The target is the small subunit of nitrite reductase (NADH) from Actinomycetota, or possibly one domain of it: MTALREDLETTCWTPVCSYTDLLPERGACALVDGRQVALFRTFDGVLYAIGNHDPFSGAQVLSRGIVGTRTGEPCVASPMHKQVFSLVTGVCLDDPAVSVPTYPVRVAADGAVEVGAG

The starting binder is a nanobody: QVQLVESGGGLVQAGGSLRLSCAASGRTSSINAIAWFRRAPGKEREFVAAISWRTGTTYYTDSVKGRFTISRDHAKNTVSLQMNSLRPEDTAVYYCAAKGPGGDPWSENGSWGQGTRVTVSA

Computed backbone of the complex, before any changes:
């Protein structure tokens, strides 16, 4: 492996909240570099970050969606039109030509949730 | 940066089979999913199939369900599209595309390959 460590270190991480601020199976919205980002903590404690913009309705609502799973894939259903998006890939399960952005997310040593630029 | 190279296209008779391959190189650790799109002459690209890199979840457009199978090989950084029971309407240039973090949907900001031509004769 010859990948440079600097590739990982050049990602800009934005702290957005404490991990304990996030409720399991509930979304929250954060503003990251002027973009609304929907954050989810699934029942197993894993974090996901996707864009908050619902491409079907045009509204910034995905953080208010219903979290679930489909065939083991963690997902969120939009509250507006019920389209389901993978939290892993951002792909709409109902119309895979459509997708939403995904963002890296991590928990820092001090418990802060940080969202990366893509 | 991710670079994608398609291969496996060719001429085949209706009812025949082809296997397309998409090889990814470069910064492949950022790939969330790889998809195949196709473009017939005079038409816009259309989605064919996709696979989640991490979970293996597959997605297919209705017209290829039951005929096409997408699969991945982590060791080779490749995705394959097995195309069976080919029809003349499957004739197109097939492109693979990668979706990674950073907010880009498939069609606007994804990495695309150069395409591989598939021709299905009657």
């Amino acid at each position: 492996m010859t990948a440079l460590r600097e590739d990982l270190e050049t990602t800009c991480w934005t702290p957005v909240c404490s991990y304990t601020d996030l409720l399991p199976e509930r979304g929250a919205c954060a503003l990251v570099d002027g973009r609304q980002v929907a954050l989810f903590r699934t029942f197993d404690g894993v974090l996901y970050a996707i864009g908050n913009h619902d491409p079907f309705s045009g509204a910034q609502v995905l953080s208010r969606g219903i979290v679930g799973t489909r065939t083991g894939e963690p997902c969120v259903a939009s509250p507006m039109h019920k389209q389901v998006f993978s939290l892993v890939t951002g792909v709409c399960l109902d119309d895979p030509a459509v997708s939403v952005p995904t963002y890296p997310v991590r928990v820092a040593a001090d418990g802060a949730v940080e969202v990366g630029a893509g | 940066q991710v670079q994608l190279v398609e291969s496996g296209g060719g001429l085949v008779q209706a009812g025949g089979s082809l296997r397309l391959s998409c090889a990814a190189s470069g910064r492949t650790s950022s790939i969330n999913a790889i998809a195949w799109f196709r473009r017939a002459p005079g038409k816009e690209r259309e989605f064919v199939a996709a696979i989640s890199w991490r979970t293996g979840t597959t997605y297919y457009t209705d017209s290829v369900k039951g005929r096409f199978t997408i699969s991945r090989d982590h060791a080779k950084n490749t995705v394959s599209l097995q195309m069976n029971s080919l029809r003349p309407e499957d004739t197109a240039v097939y492109y693979c595309a990668a979706k990674g973090p950073g907010g880009d949907p498939w069609s606007e900001n994804g990495s695309w390959g150069q395409g591989t031509r598939v021709t299905v004769s009657a």

The site consists mostly of target loops between V88 and P104, plus E73 on a strand. No binder here has been made or tested, so structures and binding effects alike are predictions. Numbering is sequential along each chain. Swaps always name binder residues, and each candidate is built on and compared with the template, the best design so far.

## Swaps in CDR2 and CDR3

What does T55D/G102N/D104Y/W106N do, when binder T55, G102 and W106 hydrogen-bond to target E73, T102 and P96 respectively, and D104 grazes target P101?

Predicted affinity decreases sharply, and no reliable pose emerges. An aspartate facing acidic E73 and the loss of tryptophan's ring are both plausible causes.

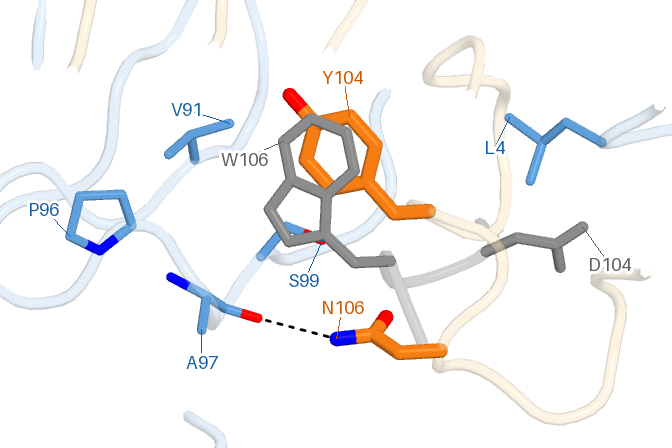
W106N and D104Y near target V91, P96 and A97, with old side chains gray, new ones orange and target residues blue. Each close-up shows one of several predicted models, with close polar atoms joined by dashes; the text counts only contacts that most of the models share.

## Arginine, tyrosine, proline and glycine

Binder R54 rests on target V88, Y59 on target V91, L93 and P96, and P101 on target P104, while G103 makes little contact. How does R54L/Y59T/P101L/G103D fare?

It is predicted to diminish binding, leaving the pose uncertain. Threonine may cover the hydrophobic patch less well than tyrosine, though that swap is not isolated.

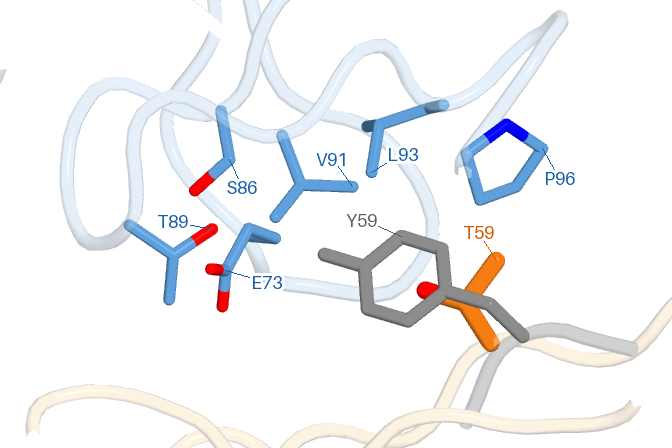
Y59T beside target V91, L93 and P96.

## Valine at 105

Does P105V matter, given that this CDR3 proline only brushes target S99?

Predicted affinity is essentially unchanged. Valine brushes S99 too, apparently trading one small nonpolar group for another.

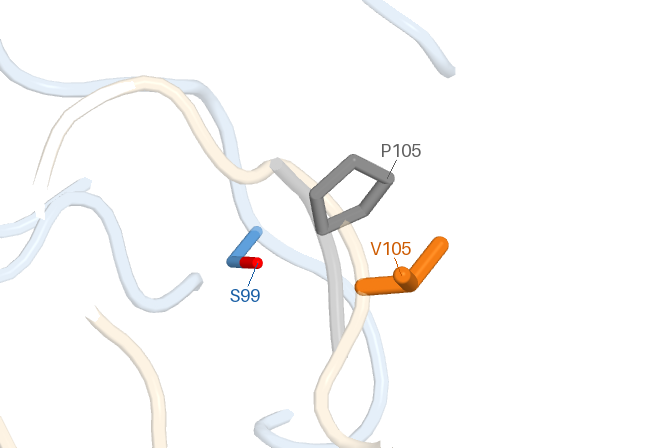
P105V beside target S99.

## Arginine at 55

In CDR2, T55 hydrogen-bonds to target E73 and leans on target V88. What follows from T55R?

Predicted affinity decreases. Arginine lies against target P74 and V88 but lacks the E73 bond, and binder W106 loses contact with target A97. The side chain may be too long to exploit E73's opposite charge.

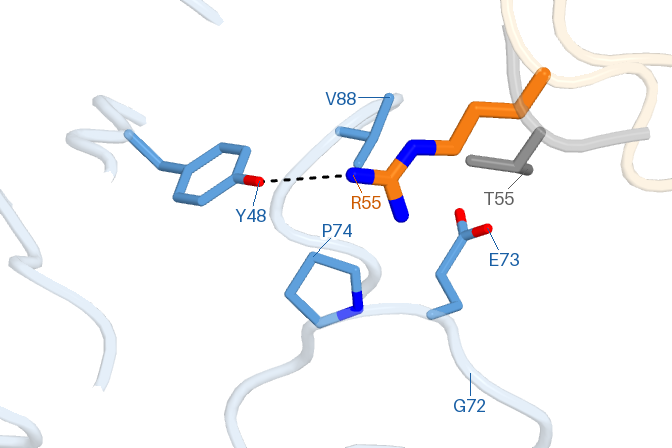
T55R among target E73, P74 and V88.

## Nonpolar residues in CDR3

What about G100L/G103A/D104A, replacing residues that only skim target P101 and T102?

This candidate is predicted to boost binding and becomes the template. Binder A104 now sits against target P101, while A103 stays marginal and L100 finds no lasting partner. The added packing could help, as could a loop made less flexible by losing glycines.

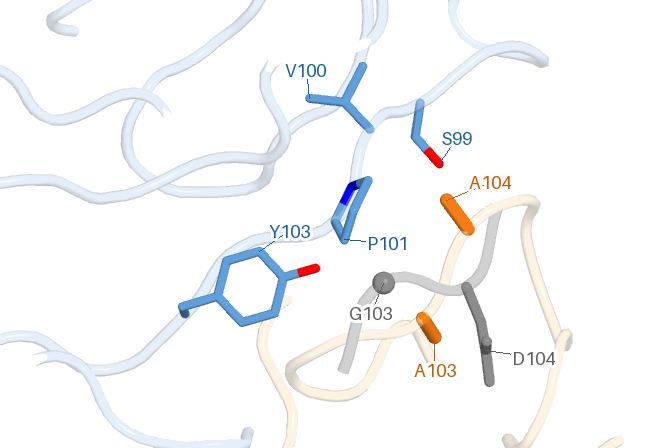
D104A and G103A near target S99, V100 and P101.

## Tyrosine at 27

In CDR1, R27 just reaches target E6. What comes of R27Y?

Predicted affinity holds steady, and the template stays. Tyrosine only grazes target L8 and E9, suggesting that neither side chain contributes much here.

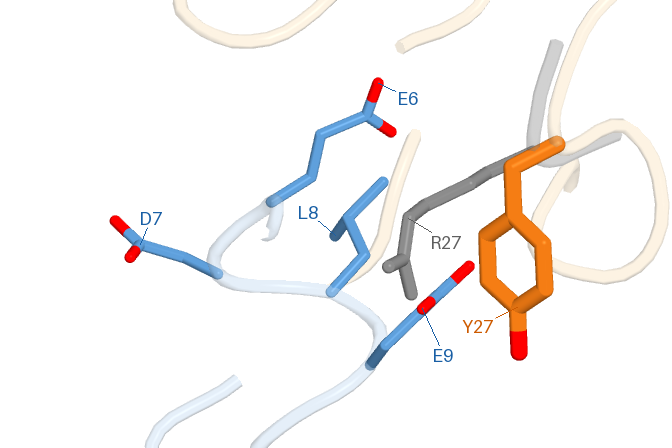
R27Y near target E6, L8 and E9.

## Phenylalanine at 33

What happens with A33F, where the CDR1 alanine nestles against target T89?

The swap is predicted to diminish binding greatly. No dependable pose remains, probably because the ring cannot fit a space suited to a methyl group.

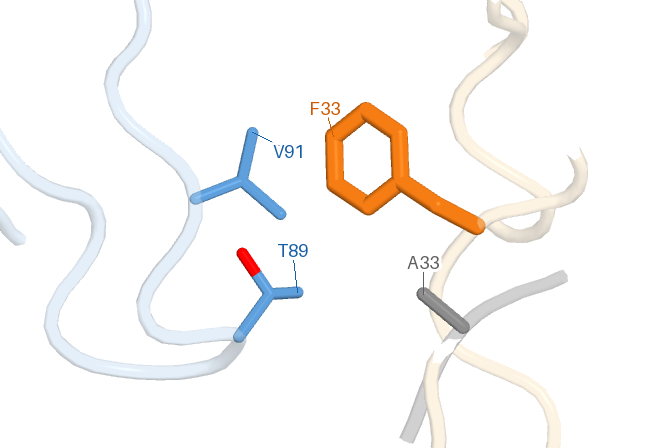
A33F beside target T89 and V91.

## CDR1 and position 99

Binder N32 hydrogen-bonds to target T102, and K99 to the backbone of target T89 and V100, while R27 and S30 are peripheral. How does R27Y/S30A/N32D/K99D compare?

Predicted affinity decreases steeply, with no clear pose. K99D is a likely contributor, since aspartate cannot donate hydrogen bonds to backbone carbonyls as lysine does.

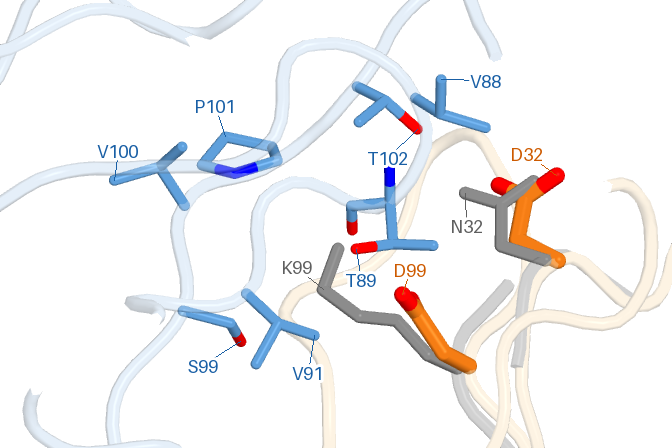
K99D and N32D laid onto the template's pose, near target T89, V100 and T102.

## Lysine at 55

How does T55K play out, given threonine's bond to target E73 and contact with target V88?

It is predicted to diminish binding. Lysine gives up both and bonds to the backbone of target G72. As with arginine, positive charge seems a poor substitute for a well-placed hydroxyl.

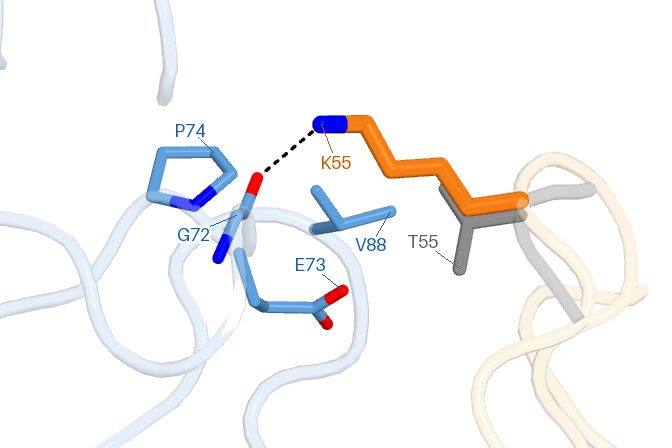
T55K near target G72, E73 and V88.

## Positions 59, 99 and 111

Binder Y59 covers the hydrophobic patch and now bonds to target T89, K99 holds the target backbone, and S111 has no regular partner. What does Y59V/K99H/S111Y bring?

A large decrease in predicted affinity follows, and the pose is unresolved. Valine and histidine may be too short to preserve those contacts.

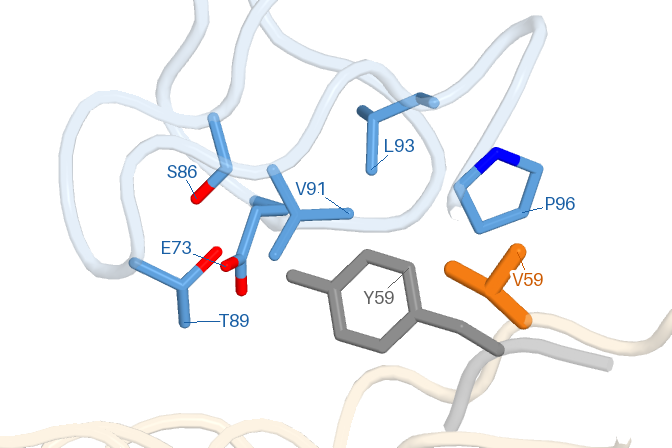
Y59V facing target T89, V91, L93 and P96.

## Position 57 and CDR3

Binder T57 bonds to target E73, G102 to target T102, and W106 lies on target V91 and A97, while N109 is unengaged. Where does T57S/G102I/W106Q/N109S lead?

It is predicted to diminish binding severely. Without a trustworthy pose the cause is unclear, but glutamine would offer little of tryptophan's broad nonpolar face.

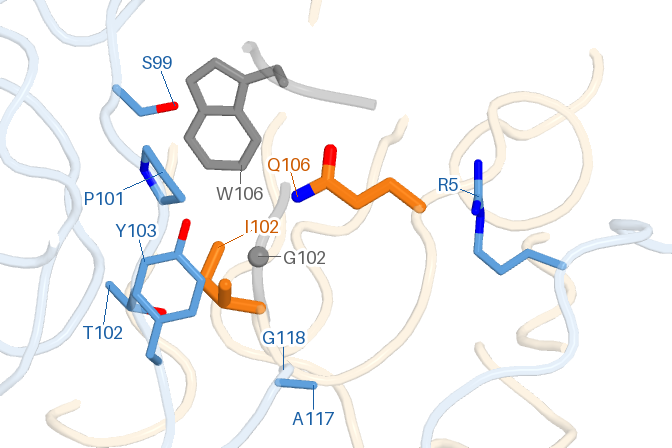
G102I and W106Q laid onto the template's pose, near target S99, T102 and Y103.

## Tyrosines at 52 and 102

Binder S52 skims target V88 and T89, G102 pairs backbones with target T102, and A104 meets target P101. What is the effect of S52Y/G102Y/A104G?

Predicted affinity decreases. Binder Y52 meets target T89, Y102 reaches target Y103, P104, A117 and G118, and G104 bonds to target S99. However, the pose shifts, breaking the bonds to target T102 and binder T55's bond to E73. Those losses probably outweigh the new packing.

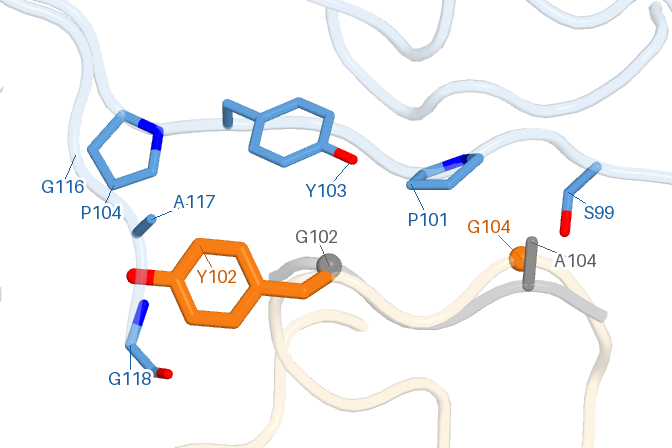
G102Y and A104G near target S99, Y103, P104 and A117.

## Positions 30, 57 and 106

What does S30Y/T57R/W106Y do, with binder S30 unengaged, T57 bonded to target E73, and W106 on target V91 and A97?

Predicted affinity decreases greatly, and the binder cannot be placed reliably. Arginine may fit poorly beside E73, or tyrosine may fail to replace the larger tryptophan.

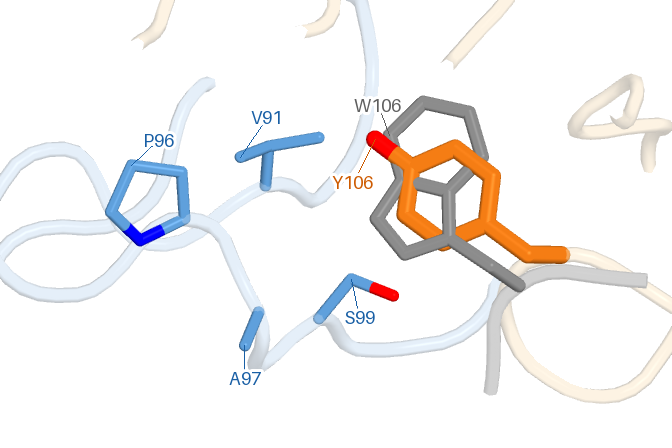
W106Y beside target V91, P96 and A97.

## Positions 55, 59 and 101

Binder T55 bonds to target E73, Y59 spans target V91, L93 and P96, and P101 now touches target G118. How about T55Y/Y59V/P101T?

The set is predicted to diminish binding. Binder Y55 packs broadly and bonds to target Y48 instead of E73, and T101 meets target P104. But V59 misses target V91, and both it and binder K99 lack the earlier bonds to target T89. The new contacts apparently do not compensate.

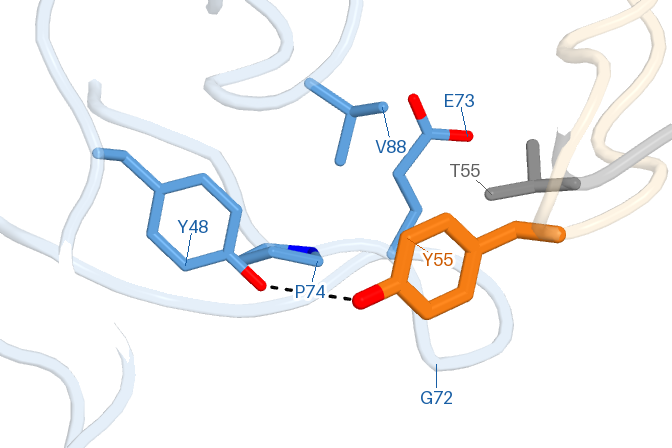
T55Y among target Y48, E73, P74 and V88.

## Larger residues across the loops

Binder N32 bonds to target T102 and P101 touches target G118, while S52 and N109 make little or no contact. What results from N32Q/S52T/P101W/N109Q?

Predicted affinity decreases sharply, without a settled pose. Every swap adds bulk, so crowding is a reasonable guess.

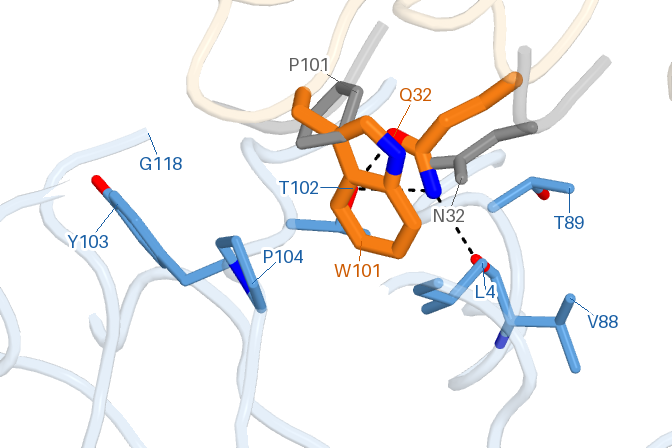
P101W and N32Q near target T102, P104 and G118.

## Arginine at 105

What does P105R do in place of the proline that brushes target S99?

It is predicted to boost binding greatly and joins the template. Arginine also only brushes S99, so the contacts do not explain the gain. Since valine made no difference, merely removing proline seems insufficient, and charge may play a part.

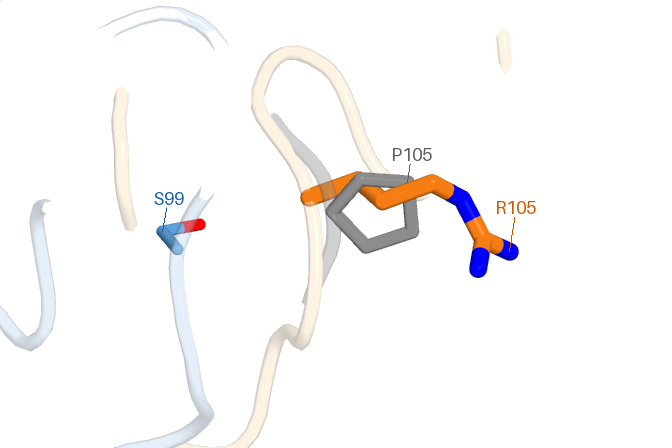
P105R beside target S99.

## Position 32 and the middle of CDR3

Binder N32 and G102 bond to target T102, A103 skims target V100 and P101, and A104's backbone bonds to target S99. How does N32D/G102F/A103S/A104D turn out?

Predicted affinity increases, making this the template. Binder F102 keeps the backbone pairing and lays its ring against target Y103, P104, A117 and G118. Binder D32 and D104 keep their bonds while packing against target T102 and V100 respectively, and S103 remains marginal. Binder R27's salt bridge moves from target E9 to E6. Extra packing with the main bonds intact may explain the gain, though no swap is isolated.

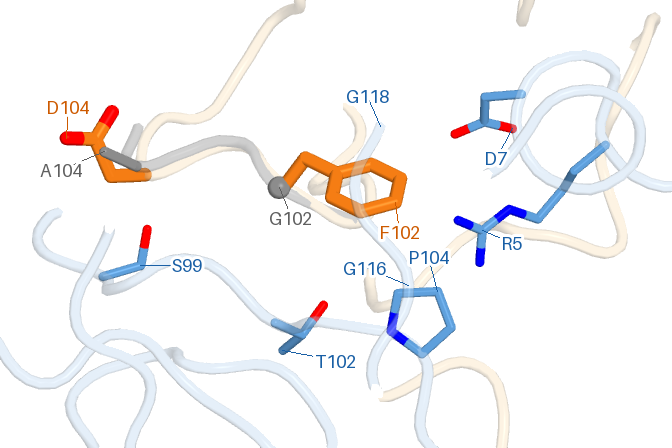
G102F and A104D near target S99, T102, P104 and G118.

## Related side chains and a proline

Binder D32 and F102 bond to target T102, D104 rests on target V100 and P101, and R105 grazes target S99. What follows from D32E/F102Y/D104N/R105P?

This candidate is predicted to diminish binding greatly. Most contacts survive, although binder N104 loses target V100, P105 leaves target S99, and Y102 adds a bond to target G118. Undoing P105R is the likeliest cause, given that swap's effect alone.

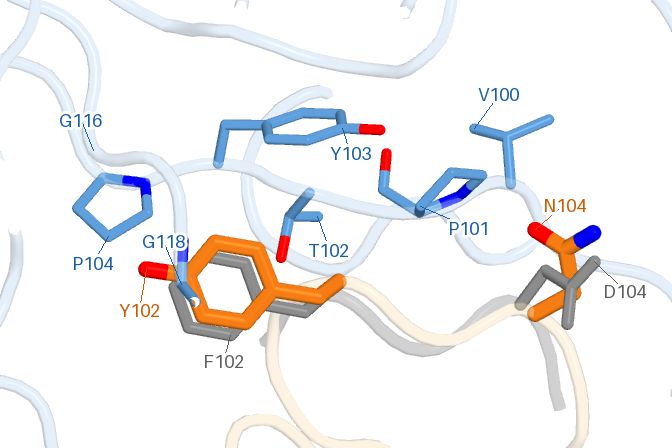
F102Y and D104N near target V100, P101, T102 and G118.

## Positions 29, 32 and 99

Binder S29 bonds to the backbone of target L4, D32 to target T102, and K99 to the backbone of target T89 and V100. What does S29W/D32S/K99T do?

Predicted affinity decreases steeply. All those bonds disappear, along with binder R27's salt bridge to target E6. Serine and threonine are probably too short to reach, and tryptophan finds no stable partner.

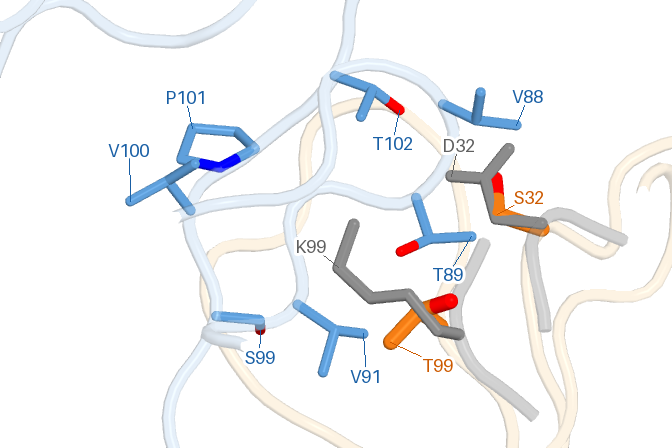
K99T and D32S near target T89, V100 and T102.

## What the target wants

The best design carries N32D/G100L/G102F/A103S/P105R, with position 104 back at aspartate, and its predicted affinity is far above the start's: QVQLVESGGGLVQAGGSLRLSCAASGRTSSIDAIAWFRRAPGKEREFVAAISWRTGTTYYTDSVKGRFTISRDHAKNTVSLQMNSLRPEDTAVYYCAAKLPFSDRWSENGSWGQGTRVTVSA

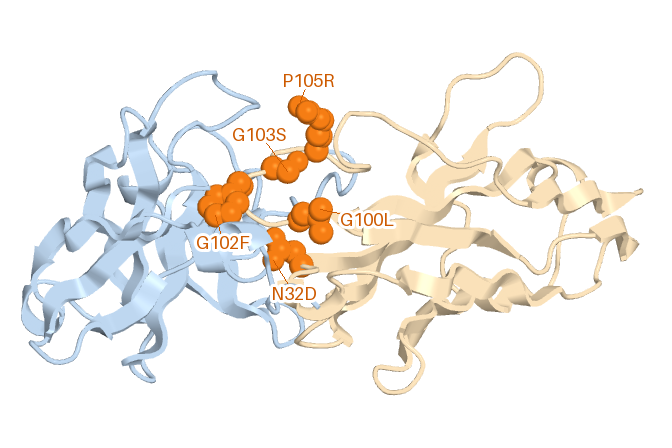
The final complex, with the target pale blue, the binder pale orange and side chains that differ from the start as orange spheres.

The predictions favor short hydroxyl side chains at binder 55 and 57 for target E73, and large aromatics, Y59 and W106, over target V91, L93, P96 and A97. They favor lysine at binder 99 to reach the target backbone, and aspartate or asparagine at 32 for target T102. Phenylalanine suits binder 102 when its backbone pairing survives. Most of these preferences rest on combined swaps.

Single swaps give firmer predictions: use arginine at binder 105, avoid a bulky ring at 33, and keep long, positive side chains away from 55. Across the site, the predictions favor added packing that leaves the existing hydrogen bonds in place.